# Mutating a nanobody against cytochrome c

Our target is a class I cytochrome c from Pseudomonadota.

Here is its sequence: MTKGHRALLAAAAAAMLSLPGLAQAGCASGDFTAAQAATGQTLYDANCAACHMTNLSGGSGPALGGAKFKSYLEFTKITGAQLLAFIKSQMPYQAPGSLKSAEYDAIFAHILQQNGYPSGSTKLDAETASCIKMLPYPGKS

And here is the starting nanobody, numbered straight along the chain: QLQLVESGGGLVQAGGSMRLSCAASRNVFGFEVGWHRQAPGKQRELVAKIELSEIEYADSVKGRFTISRDNTKNTVYLQMNSLKVEDTAVYYCAARLYLWKKEYWGQGTQVTVSS

Here is the predicted structure of the unmutated complex.
């Protein structure tokens, strides 16, 4: 009477795919990079200033700074992500959505900078825009 | 530049339901879009509006009317339930950009609620 077999169950190594939890990074210090804002100024002057003025005071388009802009932010409670999405979908008014996504990001960085929002090391894009708090308004009213 | 076309109006019995549609000729993201109505001999009044995440109703329609939107079709809806004879009016779709002081109106659609 013979007894002796080892049943080795070959456990297939289940690769534990620990996806690093994509930490929804908490809101980082700063809303945009200074480099983005500098690029954004050139793009703003070329694409936006004819209607909004180089100093953001408004003309045929509304003011994008100062008391009128502050009042808009307070009335609508618009978030940074929503405002960026609005700009991408509706501007330039005569040719909505005609710029590249990164160009809109840079233009928005310029507008934020001119309104006193903080720059830092975080590159502004559609994903990081969710961290931008438009209120309280940091600029002069 | 922006055209608004209402549809879905007509005759309905009191207690009934009806859905109005407002088709926009372009994306209206960020516009305040709303429904107004004007009954014979009365001033036009706001019924419901939506802007971003904010919704507002006139007190007279709260709980009976629902505004909603489908961004993929550039369309805003007004679902009207428990209709009353007093809801009889021409219903207008309107869209407004707050900062631009621009306002766009549809042609209106008649809603008639019979007893």
């Amino acid at each position: 009477m013979t007894k002796g077999h080892r049943a080795l169950l070959a456990a297939a190594a289940a690769a534990m795919l620990s996806l690093p939890g994509l930490a929804q990074a908490g809101c980082a210090s700063g809303d945009f990079t200074a480099a983005q804002a500098a690029t954004g100024q050139t793009l703003y002057d070329a694409n936006c200033a004819a209607c909004h003025m180089t100093n953001l005071s408004g003309g045929s388009g509304p003011a994008l700074g100062g008391a009128k802009f502050k009042s808009y932010l307070e009335f609508t409670k618009i978030t940074g992500a929503q405002l960026l999405a609005f700009i991408k979908s509706q501007m330039p008014y005569q040719a909505p959505g005609s710029l590249k996504s990164a160009e809109y990001d840079a233009i928005f960085a310029h507008i934020l900078q001119q309104n006193g929002y903080p720059s830092g090391s975080t590159k502004l894009d559609a994903e990081t825009a969710s961290c931008i708090k438009m209120l309280p308004y940091p600029g002069k009213s | 530049q922006l055209q608004l076309v209402e549809s879905g109006g007509g005759l309905v019995q009191a207690g009934g339901s009806m859905r109005l549609s407002c088709a926009a000729s372009r994306n209206v993201f960020g516009f305040e879009v709303g429904w107004h109505r004007q009954a014979p001999g009365k001033q036009r009044e706001l019924v419901a509006k939506i802007e971003l995440s904010e919704i507002e109703y006139a007190d007279s329609v709260k709980g009976r009317f629902t505004i909603s939107r489908d961004n993929t079709k550039n369309t805003v809806y007004l679902q009207m339930n428990s209709l009353k004879v007093e809801d009889t009016a021409v219903y207008y779709c309107a869209a407004r950009l707050y900062l631009w002081k621009k306002e766009y109106w549809g042609q209106g659609t008649q809603v008639t609620v019979s007893s």

Every structure and every effect on binding that follows is a computed estimate, plausible perhaps, but not a measurement.

## Step 1: E54→V

We begin in the binder's CDR2 with E54→V. We can't say what the glutamate touches, because the starting design has no reliable placement on the target.

E54→V: a better binder, by prediction. The nanobody now settles into position, with V54 brushing target F75 and T76. A small hydrophobic side chain probably suits that aromatic neighborhood better than a charge that prefers water. We carry V54 forward.

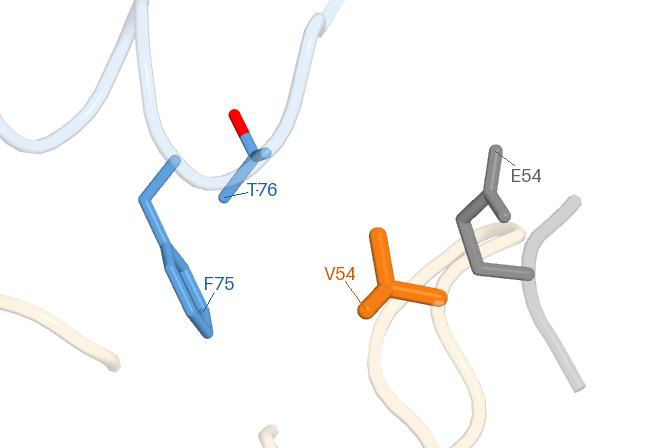
E54→V beside target F75 and T76, with the old side chain in gray, the new one in orange and target residues in blue. Each close-up shows one of several predicted models, with close polar atoms joined by dashes; the description keeps to bonds found in a majority of the models.

## Step 2: V28→Y

Over in CDR1, binder V28 just reaches target Q90. Consider V28→Y, which is predicted to worsen binding sharply against the best design so far.

The variant has no dependable pose, so we have no new contacts to inspect. The tyrosine ring may be too bulky for this spot. We keep the valine.

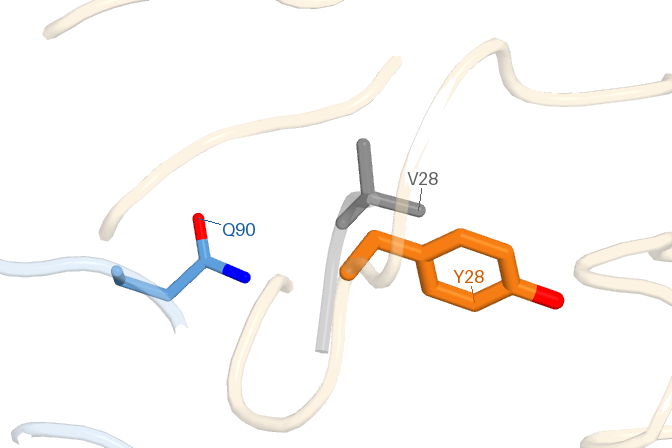
V28→Y next to target Q90.

## Step 3: Y98→F and L99→I

Now we have two conservative mutations in CDR3, Y98→F and L99→I. Binder Y98 rests against target Y72, and binder L99 against target P62.

Under this pair, predicted affinity for the target goes down. F98 meets target Y72 and F75, I99 meets P62 and Y72, and binder R26 picks up target Y93. But binder F31 loses its packing with target Q90, as does binder L97 with Y93. Those losses may outweigh the gains, though we can't tell which mutation is responsible. Neither is kept.

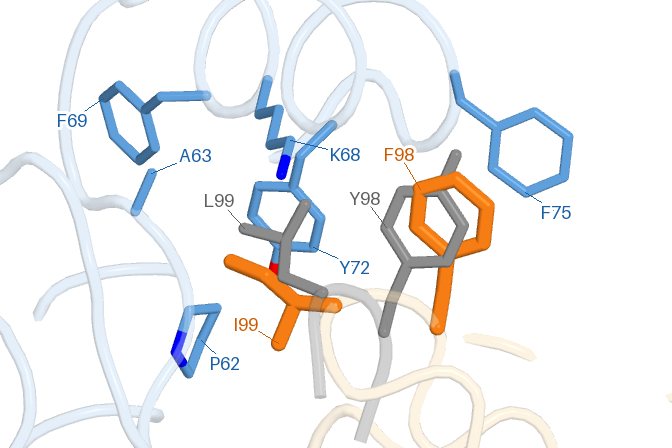
Y98→F and L99→I among target residues including P62, Y72 and F75.

## Step 4: F31→Y and W100→F

This step exchanges aromatic rings, with F31→Y in CDR1 and W100→F in CDR3. F31 leans on target Q90, while W100 covers target G61, P62, M91 and Y93.

Once these mutations are made, the binder is expected to hold the target much more loosely. No clear pose emerges. Perhaps the smaller ring at 100 covers its patch poorly, or the new hydroxyl at 31 lacks a partner. We drop both.

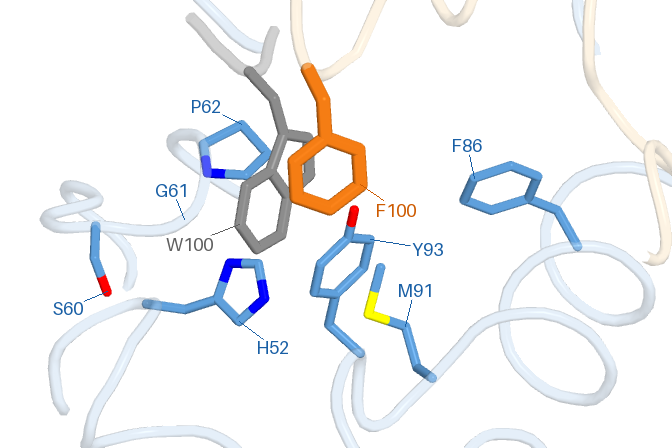
W100→F with target residues including G61, P62, M91 and Y93.

## Step 5: E51→S

Back in CDR2, E51→S shortens a glutamate that grazes target Y72, F75 and T76.

With E51→S in place, the binder is predicted to underperform the best design so far. Its position on the target also becomes uncertain. Such light contacts hardly explain this, although serine may lack a useful reach. E51 stays.

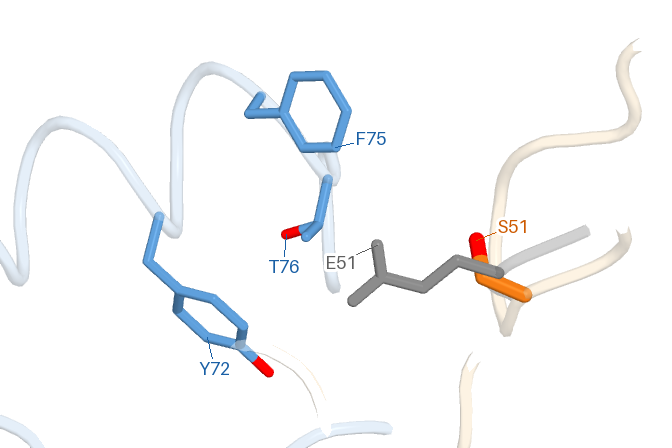
E51→S near target Y72, F75 and T76.

## Step 6: F31→S and W100→I

F31→S and W100→I replace two binder rings, the one against target Q90 and the one across target G61, P62, M91 and Y93.

This variant's modelled engagement with the target likely fades a great deal. It finds no settled orientation. Presumably serine and isoleucine can't supply the broad surfaces of the rings, but either mutation could account for the loss. Both are set aside.

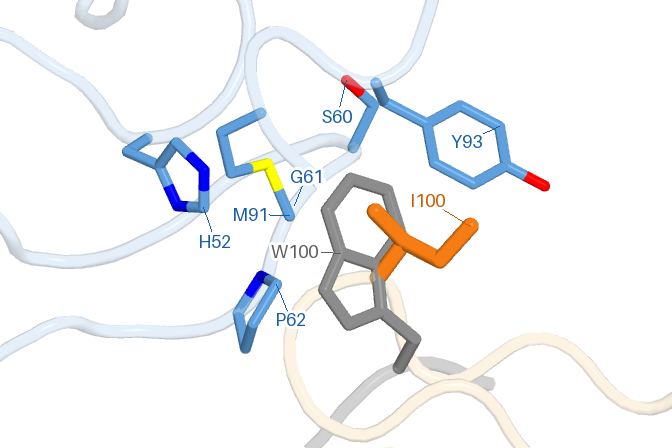
W100→I, laid onto the earlier design's pose, with target residues including G61, P62, M91 and Y93.

## Step 7: G30→A and Y98→K

Next come G30→A in CDR1 and Y98→K in CDR3. The glycine skims target F86, and the tyrosine lies against target Y72.

G30→A with Y98→K: a far worse binder in the prediction. We get no trustworthy arrangement of the complex. A charged lysine may be a poor neighbor for the target's ring, or CDR1 may need glycine's backbone freedom. We keep G30 and Y98.

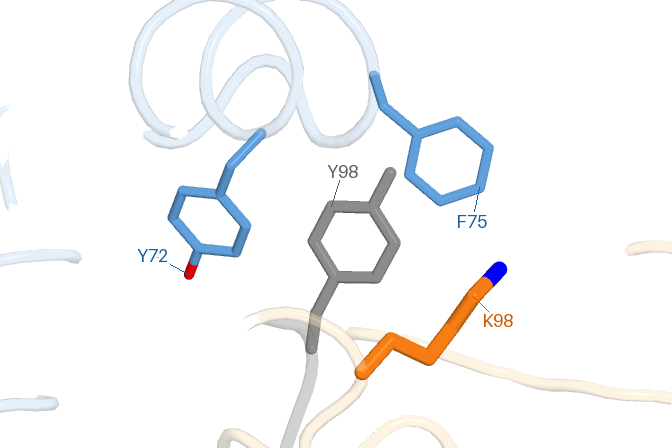
Y98→K, overlaid on the earlier design's pose, beside target Y72 and F75.

## Step 8: V28→I and F31→W

V28→I and F31→W enlarge two CDR1 residues facing target Q90, which the valine touches lightly and the phenylalanine more fully.

Consider this pair, which is computed to improve binding. I28 still only brushes Q90, while W31 forms a hydrogen bond to it. Tryptophan has a ring NH that phenylalanine lacks, a natural partner for a glutamine. That is a plausible reason, although isoleucine may contribute too. Both mutations join V54 in the best design so far.

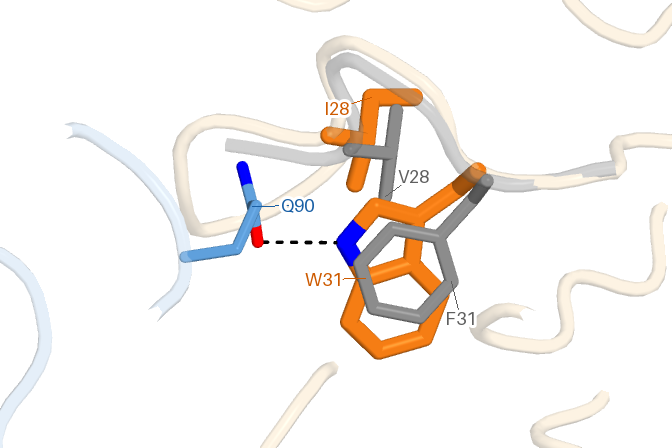
V28→I and F31→W around target Q90.

## Step 9: L97→W and Y98→W

L97→W and Y98→W enlarge two neighbors in CDR3. L97 sits against target F86 and Y93, and Y98 now contacts target P62 as well as Y72.

Under these mutations, expected affinity goes down steeply. The binder can no longer be placed with any certainty. Two adjacent tryptophans may overcrowd a surface that is already filled, and we take neither forward.

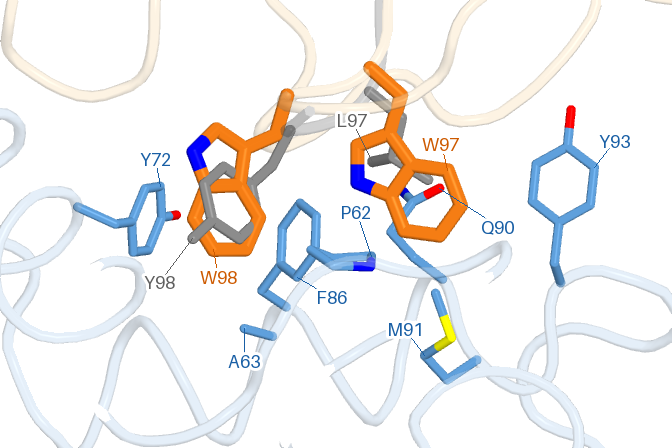
L97→W and Y98→W among target residues including P62, Y72, F86 and Y93.

## Step 10: L99→G and W100→Y

Further along CDR3, we have L99→G and W100→Y. The leucine presses on target P62, and the tryptophan spans target G61, P62, M91 and Y93.

Once these mutations are made, the binder is predicted to hold the target far more tightly. G99 only skims target S60 and P62, and Y100 keeps the tryptophan's partners. The contacts alone don't explain so large a gain. Glycine may relieve crowding or let the loop bend so that the tyrosine sits well, but we can't separate the two effects. Both are carried forward.

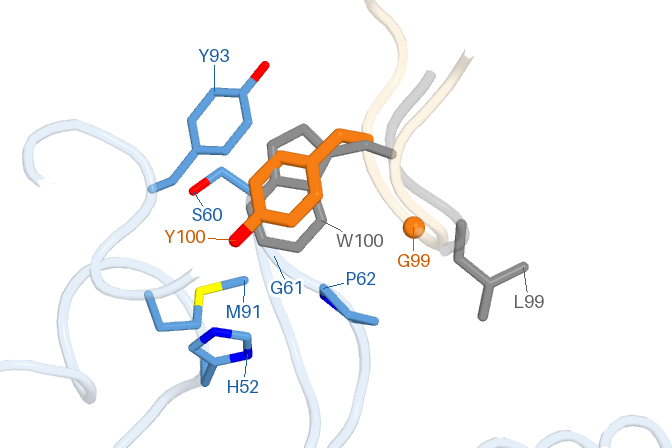
L99→G and W100→Y with target residues including S60, G61, P62, M91 and Y93.

## Step 11: W31→T and G99→W

Here W31→T in CDR1 comes with G99→W in CDR3. W31 both lies against target Q90 and hydrogen-bonds to it, while G99 lightly meets target S60 and P62.

With these in place, the modelled binder falls far short of the best design so far. Its pose is unresolved. Threonine is probably too short to do the ring's work at Q90, and tryptophan may not fit at 99. Either could be enough, and we keep neither.

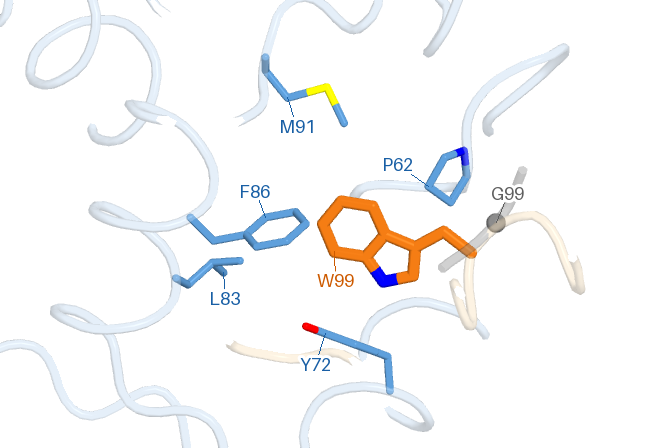
G99→W among target P62, Y72, L83, F86 and M91.

## Step 12: E51→L and K101→P

Now take E51→L in CDR2 with K101→P in CDR3. E51 has glancing contacts with target Y72, F75 and T76, and K101 has no consistent partner on the target.

This variant's predicted engagement likely remains about steady. L51 nestles against target F75 and T76, but binder V54 loses its packing with T76, so the changes may cancel. P101, like the lysine, makes no lasting contact. The charge at 51 appears dispensable, at least in this pairing. With no clear gain, we retain E51 and K101.

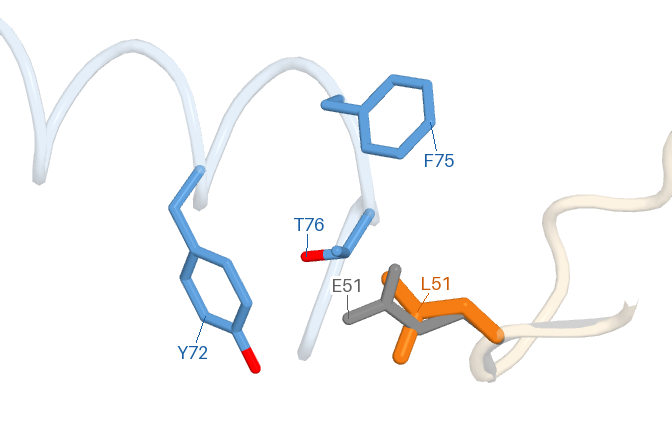
E51→L beside target Y72, F75 and T76.

## Step 13: R26→H and G99→L

R26→H changes a CDR1 arginine that hydrogen-bonds to target Q90. Alongside it, G99→L restores leucine where glycine grazes target S60 and P62.

R26→H with G99→L: a much worse binder, as computed. H26 has no regular contact with the target, while L99 rests on P62 again. Histidine may be too short to reach Q90, and leucine may hinder the CDR3 loop despite its added contact. We stay with R26 and G99.

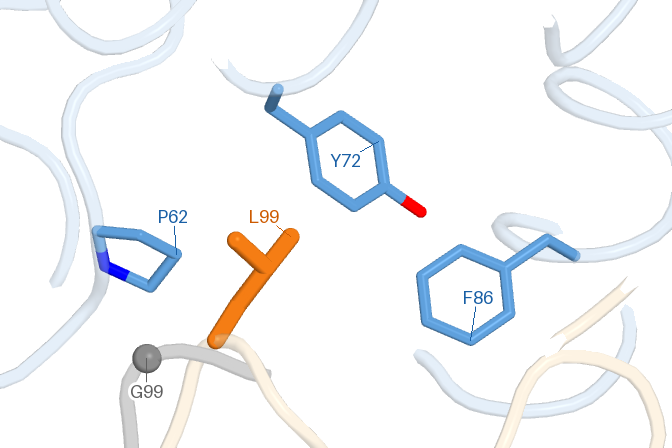
G99→L near target P62, Y72 and F86.

## Step 14: G99→M and Y100→F

G99→M and Y100→F both fall in CDR3. The glycine just reaches target S60 and P62, and the tyrosine covers target G61, P62, M91 and Y93.

Consider this combination, which is expected to worsen binding greatly. Yet M99 lies against P62 and F100 keeps the tyrosine's partners, so the contacts offer little explanation. The cost may come from a side chain at 99, the missing hydroxyl at 100, or both. Neither mutation is kept.

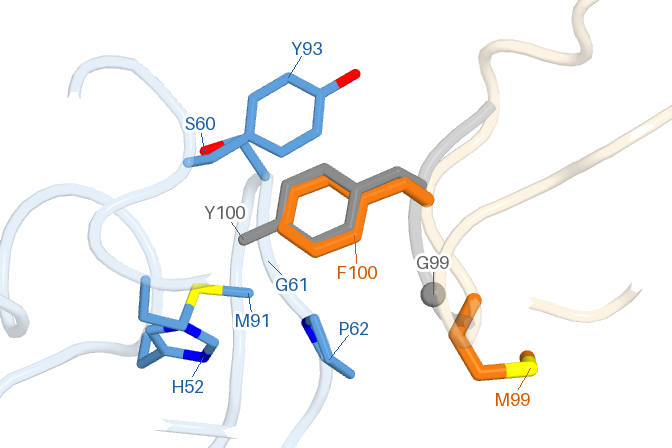
G99→M and Y100→F with target residues including S60, G61, P62, M91 and Y93.

## Step 15: E51→M and Y100→L

E51→M replaces the CDR2 glutamate that brushes target Y72, F75 and T76. Y100→L replaces the CDR3 ring spread over target G61, P62, M91 and Y93.

Under this pair, computed affinity goes down. M51 leans on target F75, but L100 holds on to only Y93, and binder Y98 loses its packing with target P62. Leucine probably covers this patch less well than a flat ring, though methionine may share the responsibility. We keep E51 and Y100.

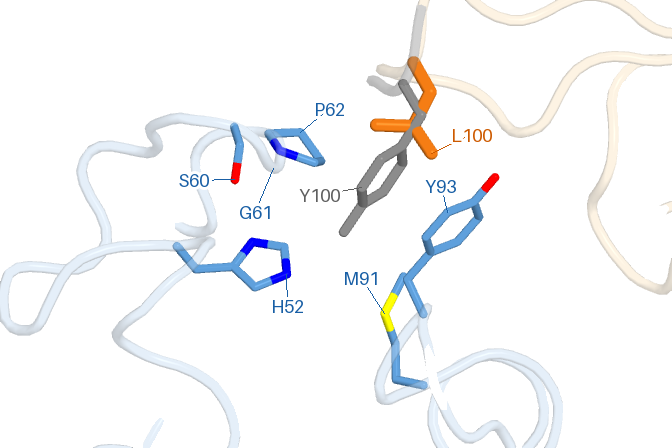
Y100→L among target residues including G61, P62, M91 and Y93.

## The resulting design

The best design overall carries V28→I, F31→W, E54→V, L99→G and W100→Y. It has a well-defined modelled interface and is predicted to bind far better than the start.

Here is its sequence: QLQLVESGGGLVQAGGSMRLSCAASRNIFGWEVGWHRQAPGKQRELVAKIELSVIEYADSVKGRFTISRDNTKNTVYLQMNSLKVEDTAVYYCAARLYGYKKEYWGQGTQVTVSS

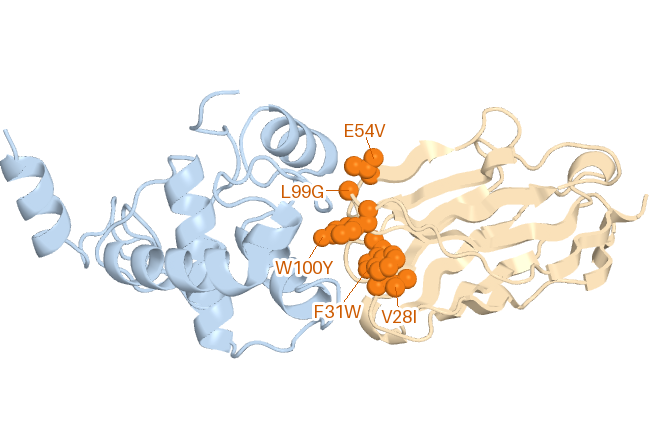
The whole final complex, with the target in pale blue, the binder in pale orange and the side chains that differ from the start as orange spheres.

## What this target wants from a binder

In CDR1, the predictions favor hydrogen-bonding partners for target Q90. Binder R26 and W31 provide them, along with backbone bonds from N27 and F29, and F29 also rests against target Q82, A85 and F86. Binder position 28 accommodates valine or isoleucine, while tyrosine is disfavored.

In CDR2, they favor a small hydrophobic residue over glutamate at 54, facing target F75 and T76. Binder L52 adds packing with target T76 and I78, and binder S53 hydrogen-bonds to the T76 backbone. At binder position 51, glutamate or leucine appears acceptable, and serine is best avoided.

In CDR3, they favor L97 against target F86 and Y93, Y98 against target P62 and Y72, and then a glycine followed by Y100, whose ring covers target G61, P62, M91 and Y93.

They argue against paired tryptophans at binder positions 97 and 98, bulky side chains at 99, and giving up the rings at 31, 98 or 100. Those lessons come from paired mutations, so each position's share remains uncertain. Overall, the predictions favor well-placed aromatic rings, apparently with room for the loop to settle, over simply adding contact.